# Reading the Interface of a NUDIX Hydrolase Minibinder

The binder covers a mostly greasy face of its target, where strands carry valine, isoleucine and phenylalanine side chains and arginines stand around the rim. The target is a NUDIX hydrolase from an unclassified Desulfovibrio, possibly one domain of a longer protein. NUDIX enzymes typically cleave nucleoside diphosphates linked to another group. Every structure and every outcome here is a computed prediction; nothing was measured.

Target sequence: MKRQVVCPHCGEPYSSYKNPTPTADVVIYSPDRGVVIISRANEPVGFALPGGFIEEGECAETAAVREMREETGLDVELTGLLGVYSRPDRDPRQHTLTVAFTGRPRNPEALCAGDDAAQAA

Starting binder, 89 residues: GPLWLEISEEEMELFRQLREVAEADISDEERARRLEELGEKLEKLMNDHVSRKYGPKYNKAISVEVDEQLGRPVAVVYFKGGPSVLPPQ

The predicted pose of the binder on its target:
């Protein structure tokens, strides 16, 4: 769907496409440890898969590996494409389209060493 | 922050059953019905698990819903507050 935006230099309106925001997520799995999730103690309370925006000029796979380092400290070997999930209501904040991968951590102990939230359980 | 969520043997068995129903030679109506039944069981089991381990504020942190992929019903595990994906494995 197109929407009106305002030129920041001249102030004149022009039409632009409004697209779902592309993201990359990874289901990081280890048989003896399970799945990596991000816990949130404050709004929104709950869990999320690690992931983030795919940046311009970046392949989805590259974004996935980069985001796993940023959010979890893990070096992840991607093992497959789980799917593309794009329901308009999947993220209450905005319409996102995520490319979801499966992955195997090369350094699984790095997460456990830095995860204070797991100690609360 | 990031943490490992262990997957119990009971949870793994339900994931296997969901996968089996998704691949079964049955009508899409019957498939959706069976996926919803198994999904409700998995959702309750996982929410009880995380509630015991991480506290009661997470008692509704997970939902399992029947969605559509390529015109067919599939079960999808959603984590509240973030992106939603199919179960691992």
């Amino acid at each position: 769907m197109k929407r009106q935006v305002v030129c920041p230099h001249c102030g004149e309106p022009y039409s632009s496409y409004k697209n779902p925001t592309p993201t990359a997520d990874v289901v990081i799995y280890s048989p003896d440890r399970g799945v990596v999730i991000i816990s949130r103690a404050n709004e929104p309370v709950g869990f999320a898969l690690p992931g983030g925006f795919i940046e311009e000029g970046e392949c989805a796979e590259t974004a996935a590996v980069r985001e796993m380092r940023e959010e979890t400290g893990l070096d992840v070997e991607l093992t497959g494409l789980l799917g593309v999930y794009s329901r308009p209501d999947r993220d209450p904040r905005q319409h996102t389209l995520t490319v979801a991968f499966t992955g195997r951590p090369r350094n699984p102990e790095a997460l456990c060493a830095g995860d204070d939230a797991a100690q609360a359980a | 922050g990031p943490l490992w969520l262990e997957i119990s043997e009971e949870e793994m068995e339900l994931f296997r059953q969901l996968r089996e129903v998704a691949e079964a030679d049955i009508s899409d109506e019957e498939r959706a019905r069976r996926l919803e039944e198994l999904g409700e069981k998995l959702e309750k089991l996982m929410n009880d698990h995380v509630s015991r381990k991480y506290g009661p504020k997470y008692n509704k942190a997970i939902s399992v819903e029947v969605d559509e992929q390529l015109g067919r019903p599939v079960a999808v595990v959603y984590f509240k507050g973030g992106p939603s994906v199919l179960p691992p494995q």

In the starting model, the binder's first strand (Gly1 to Leu5) pairs with the target strand holding Val35, Ile37 and Ser39. Trp4 lies over a broad patch from Ser30 to Leu111 of the target. Binder residues Val50, Tyr58, Ala61 and Phe79 gather around the target's Phe47, while Glu65 and Asp67 face its Arg87. Each candidate below changes the reference, meaning the best design so far.

## The arginine rim and the first strand

The first candidate combines Asp67 to Tyr and Pro83 to Gln. Asp67 forms a salt bridge with the target's Arg87, and Pro83 packs on its Asp25 and Arg90. Following the two replacements, the modelled complex is about equally stable, so the reference stays. Tyr67 only grazes target Tyr85, but Gln83 packs on Arg90 and Asp91, and its backbone hydrogen-bonds to Arg90. The new contacts may offset the lost charge pairing.

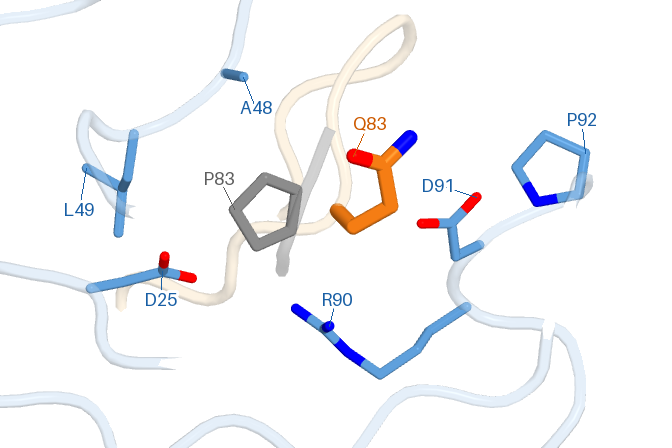
Pro83 to Gln, with the old side chain gray, the new one orange, and target residues including Arg90 and Asp91 blue. In every panel, a dashed line is a polar contact in that particular model; the discussion ignores those that don't recur across predictions.

Next come Pro2 to Arg and Val85 to Asp. Pro2 packs on target Thr72 and Leu111; Val85 packs on Leu82 and Tyr85. Against the reference, this variant loses on predicted affinity and is dropped. The model does not place it reliably, so its new contacts can't be read. Putting charge at two apolar contacts is a likely cost.

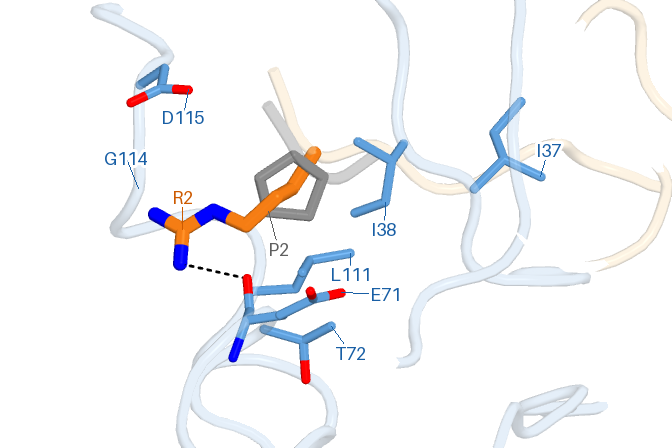
Pro2 to Arg, near target residues Thr72 and Leu111.

Another candidate pairs Trp4 to Leu with Lys57 to Leu. Trp4 covers target residues Ser30, Arg33 to Val36, Pro105, Pro108 and Leu111, while Lys57 packs on Val45. Relative to the reference, the pair is predicted to disfavor complex formation strongly, and the reference stands. Again there is no dependable pose. Leucine is much smaller than tryptophan and probably leaves part of that patch uncovered, though Lys57 changed too.

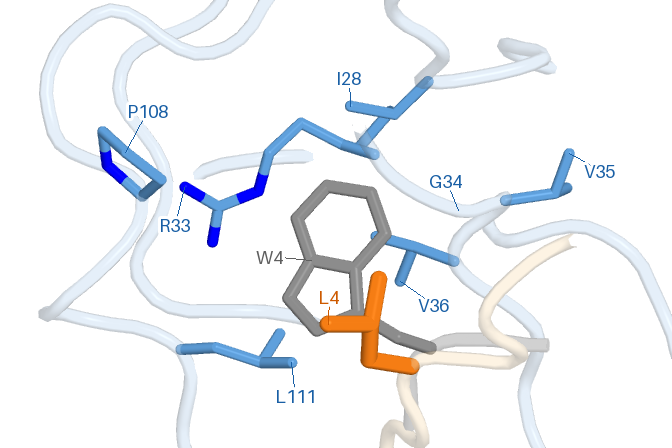
Trp4 to Leu, over target residues Val35, Val36, Pro108 and Leu111.

Pro2 to Arg returns, now with Val50 to Ser and Lys57 to Ile. Pro2 and Lys57 have the contacts already described, and Val50 packs on target Phe47. For this trio, the model expects binding to fall by a wide margin; the reference is kept. The pose is too uncertain to interpret. Arginine's charge and serine's polarity both seem poor matches for apolar neighbors.

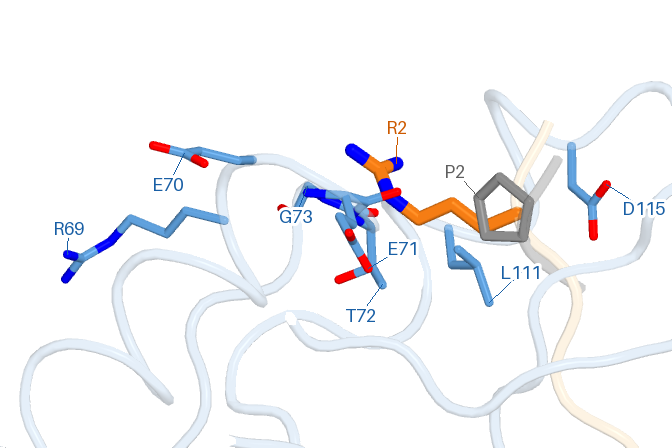
Pro2 to Arg, laid onto the earlier design's pose, near target residues Thr72 and Leu111.

The same region is tested with Val50 to Gln, Lys57 to Met and Tyr58 to Phe. Tyr58 packs on target Val45, Gly46 and Phe47, and its side chain hydrogen-bonds to the backbone of Arg40. Bottom line on this trio: poorer predicted binding, and no change of reference. The interface is not modelled with confidence. Phenylalanine keeps the ring but lacks the hydroxyl needed for that hydrogen bond, which may contribute.

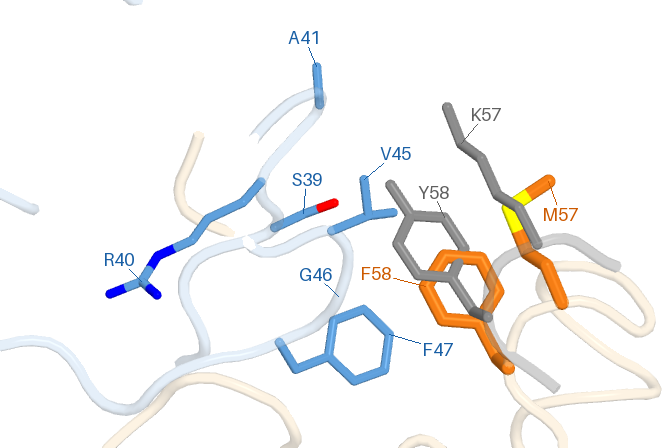
Tyr58 to Phe and Lys57 to Met, near target residues Arg40, Val45 and Phe47.

Back at the rim, Glu6 to Lys, Glu65 to Asp and Pro83 to Arg are combined. Glu6 lightly meets target Arg33 and Gly34, Glu65 forms a salt bridge with Arg87, and Pro83 packs on Asp25 and Arg90. Following these replacements, the complex is predicted to be about as stable as before, so the reference remains. Lys6 hydrogen-bonds to the backbone of target Asp32, and the backbone of Arg83 to Arg90. Asp65 has no lasting contact, perhaps because its side chain is shorter; the gains may balance that loss.

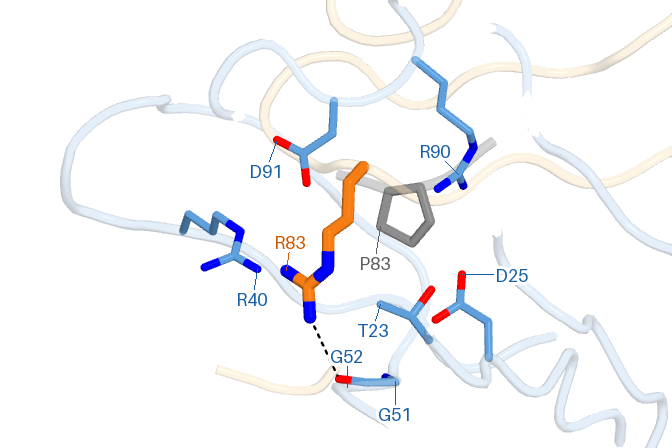
Pro83 to Arg, near target residues Asp25, Arg90 and Asp91.

## Helix 2 and the Phe47 pocket

This candidate joins Tyr54 to Phe with Pro88 to Leu. Tyr54 makes slight contact with target Phe47 and Ala121; Pro88 has no steady partner. Against the reference, the double variant wins on predicted affinity and becomes the new reference. Phe54 now packs on Phe47, Leu88 still lacks a steady contact, and Leu3 loses its packing on Ile37. Removing a polar hydroxyl beside an apolar ring may help, but the two replacements are not separated.

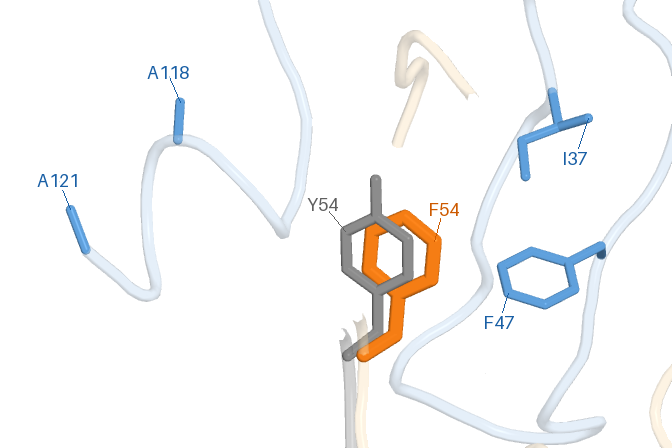
Tyr54 to Phe, near target residues Ile37, Phe47 and Ala121.

Next are Leu5 to Ile, Glu6 to Pro and Val50 to Ile. Leu5 pairs through its backbone with target Val35 and packs on Ile37, Glu6 sits lightly by Arg33 and Gly34, and Val50 packs on Phe47. Relative to the reference, the trio is predicted to disfavor complex formation, so it is set aside. All three positions keep their contacts, and only Tyr58's packing on Gly46 disappears. The contacts do not explain the drop.

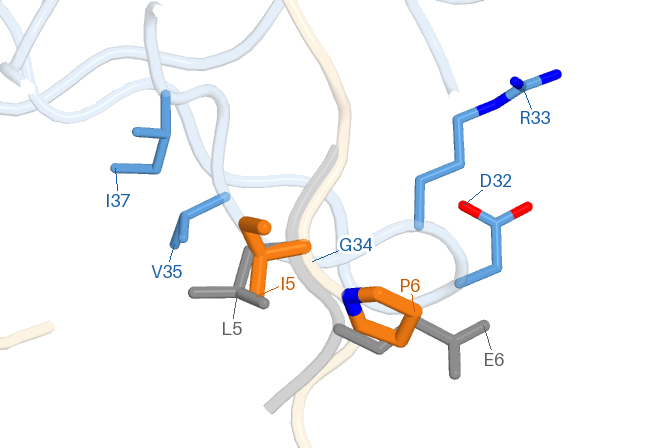
Leu5 to Ile and Glu6 to Pro, near target residues Arg33, Val35 and Ile37.

Leu5 to Ile is tried again, with Ala61 to Ile and Tyr78 to Leu. Ala61 packs on target Phe47, and Tyr78 on Arg87. For this combination, the model expects binding to fall, and the reference holds. Ile5 keeps its pairing and adds packing on Val35, and Ile61 stays on Phe47, but Leu78 has no lasting contact. Losing an aromatic ring beside a positively charged arginine is a plausible part of the cost.

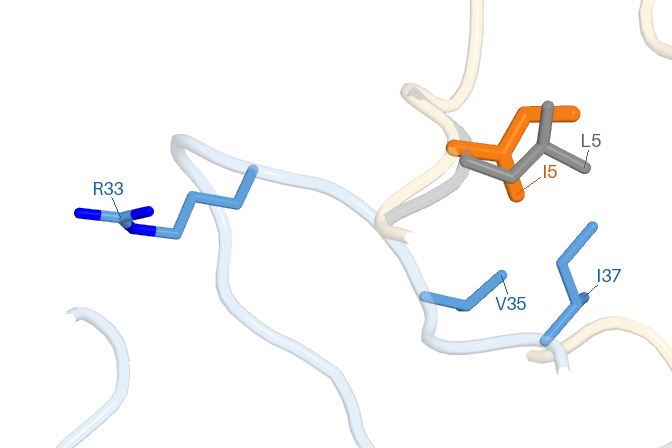
Leu5 to Ile, near target residues Val35 and Ile37.

The following candidate has Pro2 to Leu and Gly81 to Ala. Pro2 packs on target Thr72 and Leu111, and the backbone of Gly81 hydrogen-bonds to Arg40. Bottom line on the pair: poorer predicted binding, with the reference unchanged. Yet Leu2 adds packing on Val36, and Lys57 and Tyr58 gain side-chain hydrogen bonds to the backbones of Ala41 and Arg40. Ala81 takes over the backbone pairing with Phe47 from Lys80, while Phe79 loses Ile37. The added methyl group at 81 may disturb this loop.

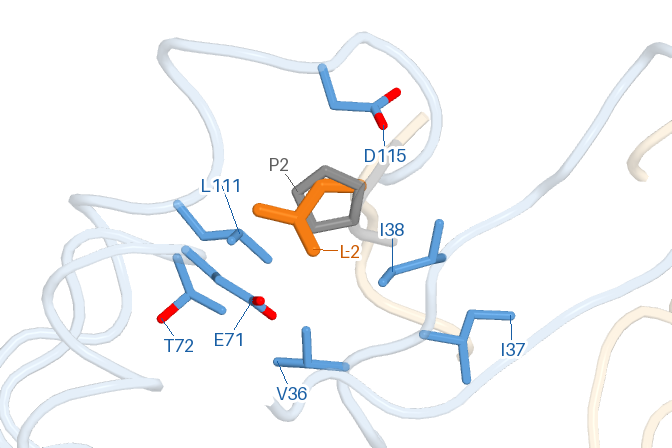
Pro2 to Leu, near target residues Val36, Thr72 and Leu111.

Helix 2 changes again in Phe54 to Val, alongside Lys80 to Arg. Phe54 packs on target Phe47, and Lys80 pairs with the same residue through its backbone. Following these replacements, the complex is predicted to be less stable, so neither is adopted. Val54 and Arg80 keep those contacts, Leu3 regains Ile37, and Tyr58 hydrogen-bonds to the backbone of Arg40. Valine's smaller, non-aromatic side chain may fill the space less well.

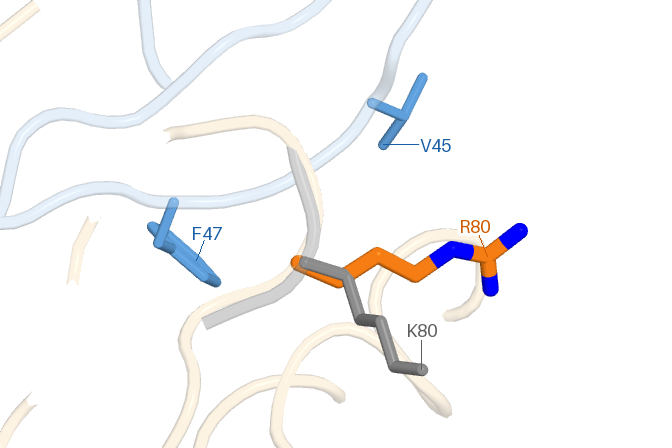
Lys80 to Arg, near target residues Val45 and Phe47.

## The loop from Phe79 to Met87

Leu3 to Val is joined by Gly82 to Arg. Leu3 pairs through its backbone with target Ile37 and packs on Ser39; Gly82 brushes Arg40, Phe47 and Ala48. Against the reference, the variant roughly ties on predicted affinity, and the reference stays. Val3 keeps the pairing and packs on Ile37, and Pro2 gains Ile38. Gly81 loses its hydrogen bond to Arg40. Arg82 packs on Ala48 but sits near like-charged Arg40, so gain and cost may cancel.

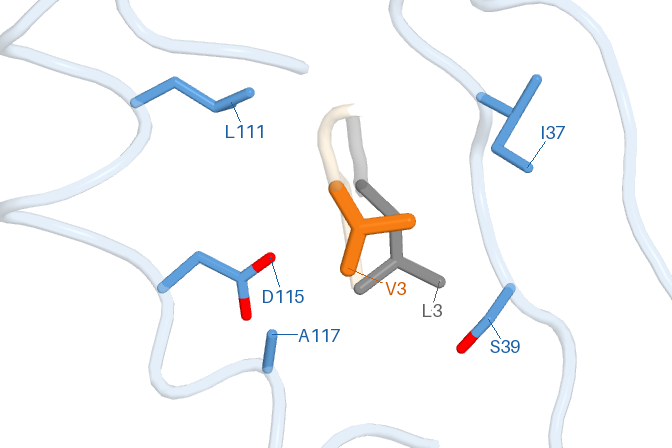
Leu3 to Val, near target residues Ile37 and Ser39.

Then come Lys57 to Asn and Phe79 to Pro. Lys57 packs on target Val45, while Phe79 packs on Ile37, Phe47 and Leu49. Relative to the reference, the pair is predicted to disfavor complex formation strongly, and it is rejected. No reliable pose shows what replaces the old contacts. Proline lacks the large aromatic ring that covers this apolar patch, a likely contributor.

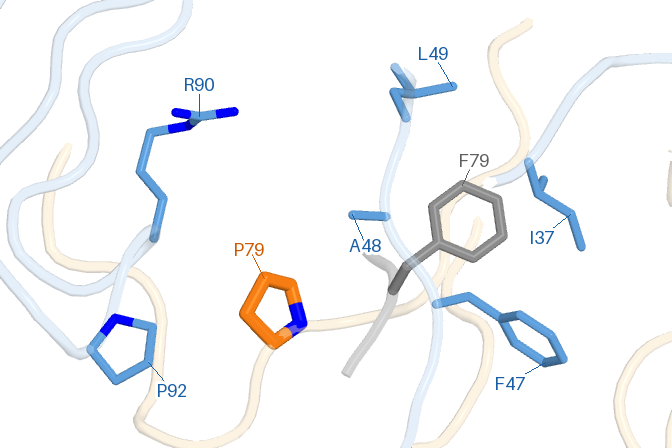
Phe79 to Pro, laid onto the earlier design's pose, near target residues Ile37, Phe47 and Leu49.

Gly82 to Arg reappears, this time with Pro87 to Met. Gly82 has only its light contacts, and Pro87 packs on target Leu82 and Tyr85. For this pair, the model expects binding to rise by a wide margin, making it the new reference. Arg82 again packs on Ala48 near Arg40, and Met87 keeps Leu82. Leu3 regains Ile37, and Pro83 gains packing on Arg90 and a backbone hydrogen bond to it. Arginine's long side chain offers contact that glycine cannot, but Met87 may matter as much.

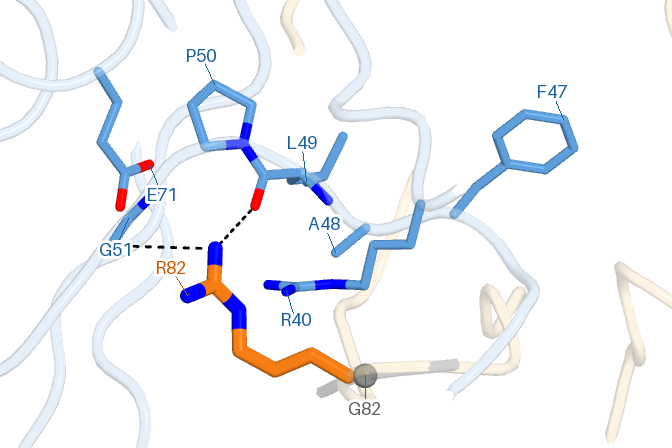
Gly82 to Arg, near target residues Arg40, Phe47 and Ala48.

The reverse replacement, Arg82 to Gly, is tested with Asp67 to Glu. Arg82 packs on target Ala48, and Asp67 forms a salt bridge with Arg87. Bottom line on this pair: poorer predicted binding, so Arg82 and Asp67 remain in the reference. Glu67 keeps the salt bridge, and Gly82 pairs with Phe47 through its backbone, but Phe79 loses Ala48. The lost side-chain packing at 82 probably contributes.

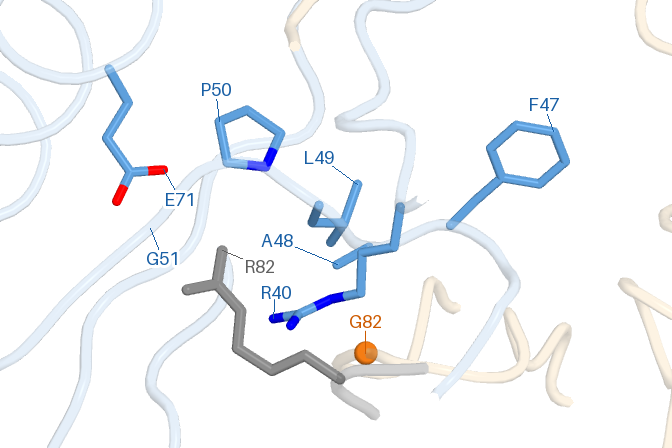
Arg82 to Gly, near target residues Arg40, Phe47 and Ala48.

Tyr58 to Ile, Val85 to Ile and Met87 to Leu form the next candidate. Tyr58 packs on target Val45, Gly46 and Phe47, Val85 on Tyr85, and Met87 on Leu82. Following this trio, the complex is predicted to be far less stable, and the reference is retained. Ile85 and Leu87 keep their partners. Ile58 touches Pro44 and Phe47 instead, Lys57 loses Val45, and Phe79 loses Leu49. Isoleucine has neither tyrosine's ring nor its hydroxyl, a likely factor.

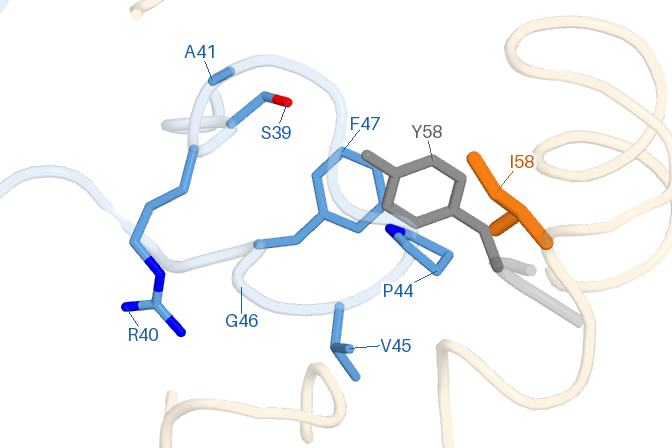
Tyr58 to Ile, near target residues Pro44, Val45 and Phe47.

## Strand ends and the apolar core

Pro2 to Leu returns with Glu13 to Ser and Pro83 to Gly. Pro2 packs on target Thr72 and Leu111, Glu13 has no steady contact, and Pro83 packs on Arg90 and Asp91, with a backbone hydrogen bond to Arg90. Against the reference, the trio wins on predicted affinity and replaces it. Leu2 now also reaches Val36, Cys112 and Ala113, and Gly83 adds a backbone pairing with Arg90. Trp4 gains Leu74, while Lys57 and Tyr58 gain side-chain hydrogen bonds to the backbones of Ala41 and Arg40. Leucine's larger apolar side chain may help, though its earlier pairing with Ala81 scored poorly.

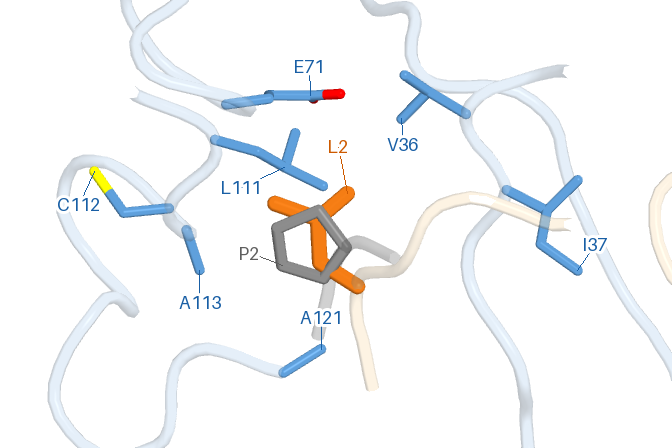
Pro2 to Leu, near target residues Val36, Leu111, Cys112 and Ala113.

Another candidate has Tyr58 to Ser and Phe79 to Gly. Tyr58 packs on target Val45, Gly46 and Phe47 and hydrogen-bonds to the backbone of Arg40; Phe79 packs on Ile37, Phe47, Ala48 and Leu49. Relative to the reference, the pair is predicted to disfavor complex formation strongly, and it is discarded. Ser58 has no steady contact, and Gly79 only skims Gly46 and Phe47. Val77 gains Phe47, but contacts by Gly1, Leu2 and Trp4 are lost. Removing two aromatic rings from an apolar patch plausibly explains much of this.

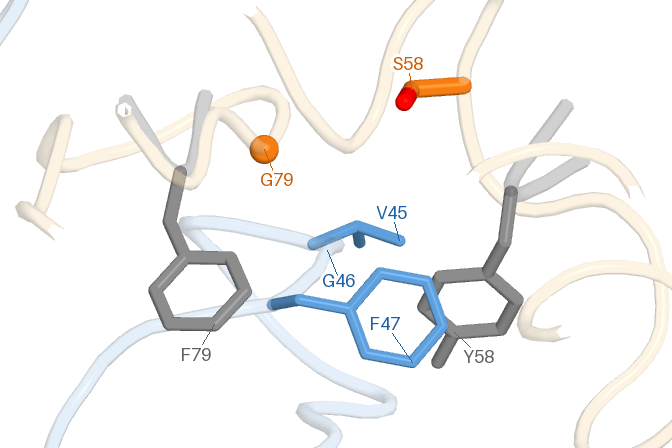
Phe79 to Gly and Tyr58 to Ser, with the old binder laid onto the new pose, near target residues Val45, Gly46 and Phe47.

Leu5 to Glu is combined with Gln69 to Met. Leu5 pairs with target Val35 and packs on Ile37, while Gln69 lightly meets Tyr85. For this pair, the model expects binding to fall sharply, so the reference stays as it was. Glu5 keeps both contacts, but Met69 has none that lasts. Trp4 gains a side-chain hydrogen bond to the backbone of Pro108, Gly83 loses its backbone pairing with Arg90, and Leu88 loses Val35. A negative charge against apolar Ile37 is a likely penalty.

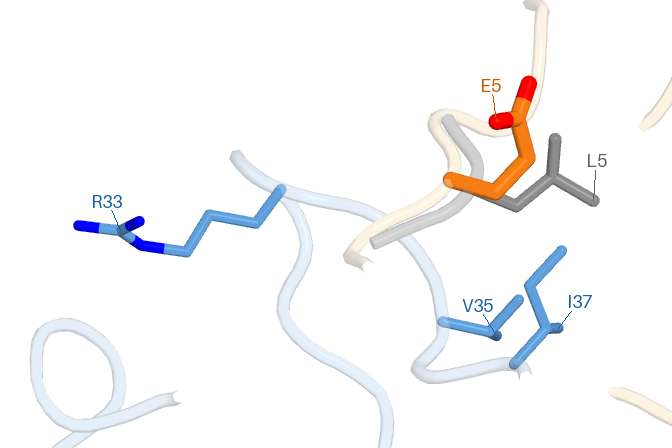
Leu5 to Glu, near target residues Val35 and Ile37.

The best design overall is therefore the one carrying Leu2, Ser13, Phe54, Arg82, Gly83, Met87 and Leu88. It is predicted to bind far better than the starting design, with a confidently modelled interface.

Final binder: GLLWLEISEEEMSLFRQLREVAEADISDEERARRLEELGEKLEKLMNDHVSRKFGPKYNKAISVEVDEQLGRPVAVVYFKGRGSVLMLQ

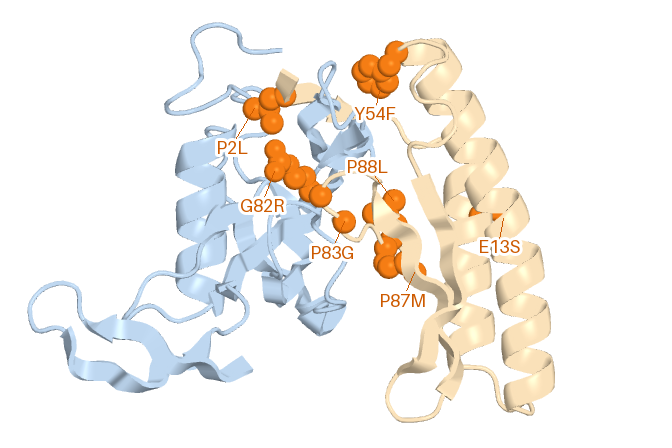
The whole final complex, with the target pale blue, the binder pale orange, and side chains that differ from the start shown as orange spheres.

## What this target wants from a binder

The predictions favor a first strand that pairs with the target's Val35, Ile37 and Ser39 and presents apolar side chains. Leucine is the best choice seen at 5: isoleucine falls short in two combinations, and glutamate in one. At 2, leucine can help, depending on its companions, while both arginine variants do poorly. Tryptophan at 4 covers the widest patch, and its one replacement, made with another, is costly.

Around target Phe47, the predictions favor aromatic side chains: phenylalanine at 54 and 79, and tyrosine at 58, where both ring and hydroxyl seem useful. Every replacement tried at 58 or 79 ranks lower, though always in company. Val50 and Lys57 also appear worth keeping, with the same caution.

At the rim, acids at 65 and 67 can pair with target Arg87, yet losing either salt bridge is tolerated in some combinations. Position 83 meets Arg90 largely through its backbone, so several side chains are acceptable. Arginine at 82 looks useful despite nearby Arg40, most clearly alongside Met87.

What the predictions advise against is charge facing Ile37 or the Thr72 and Leu111 patch, and small or non-aromatic residues in place of Tyr58 and Phe79. Because every candidate here changes more than one residue, testing these replacements singly would show which of them matter.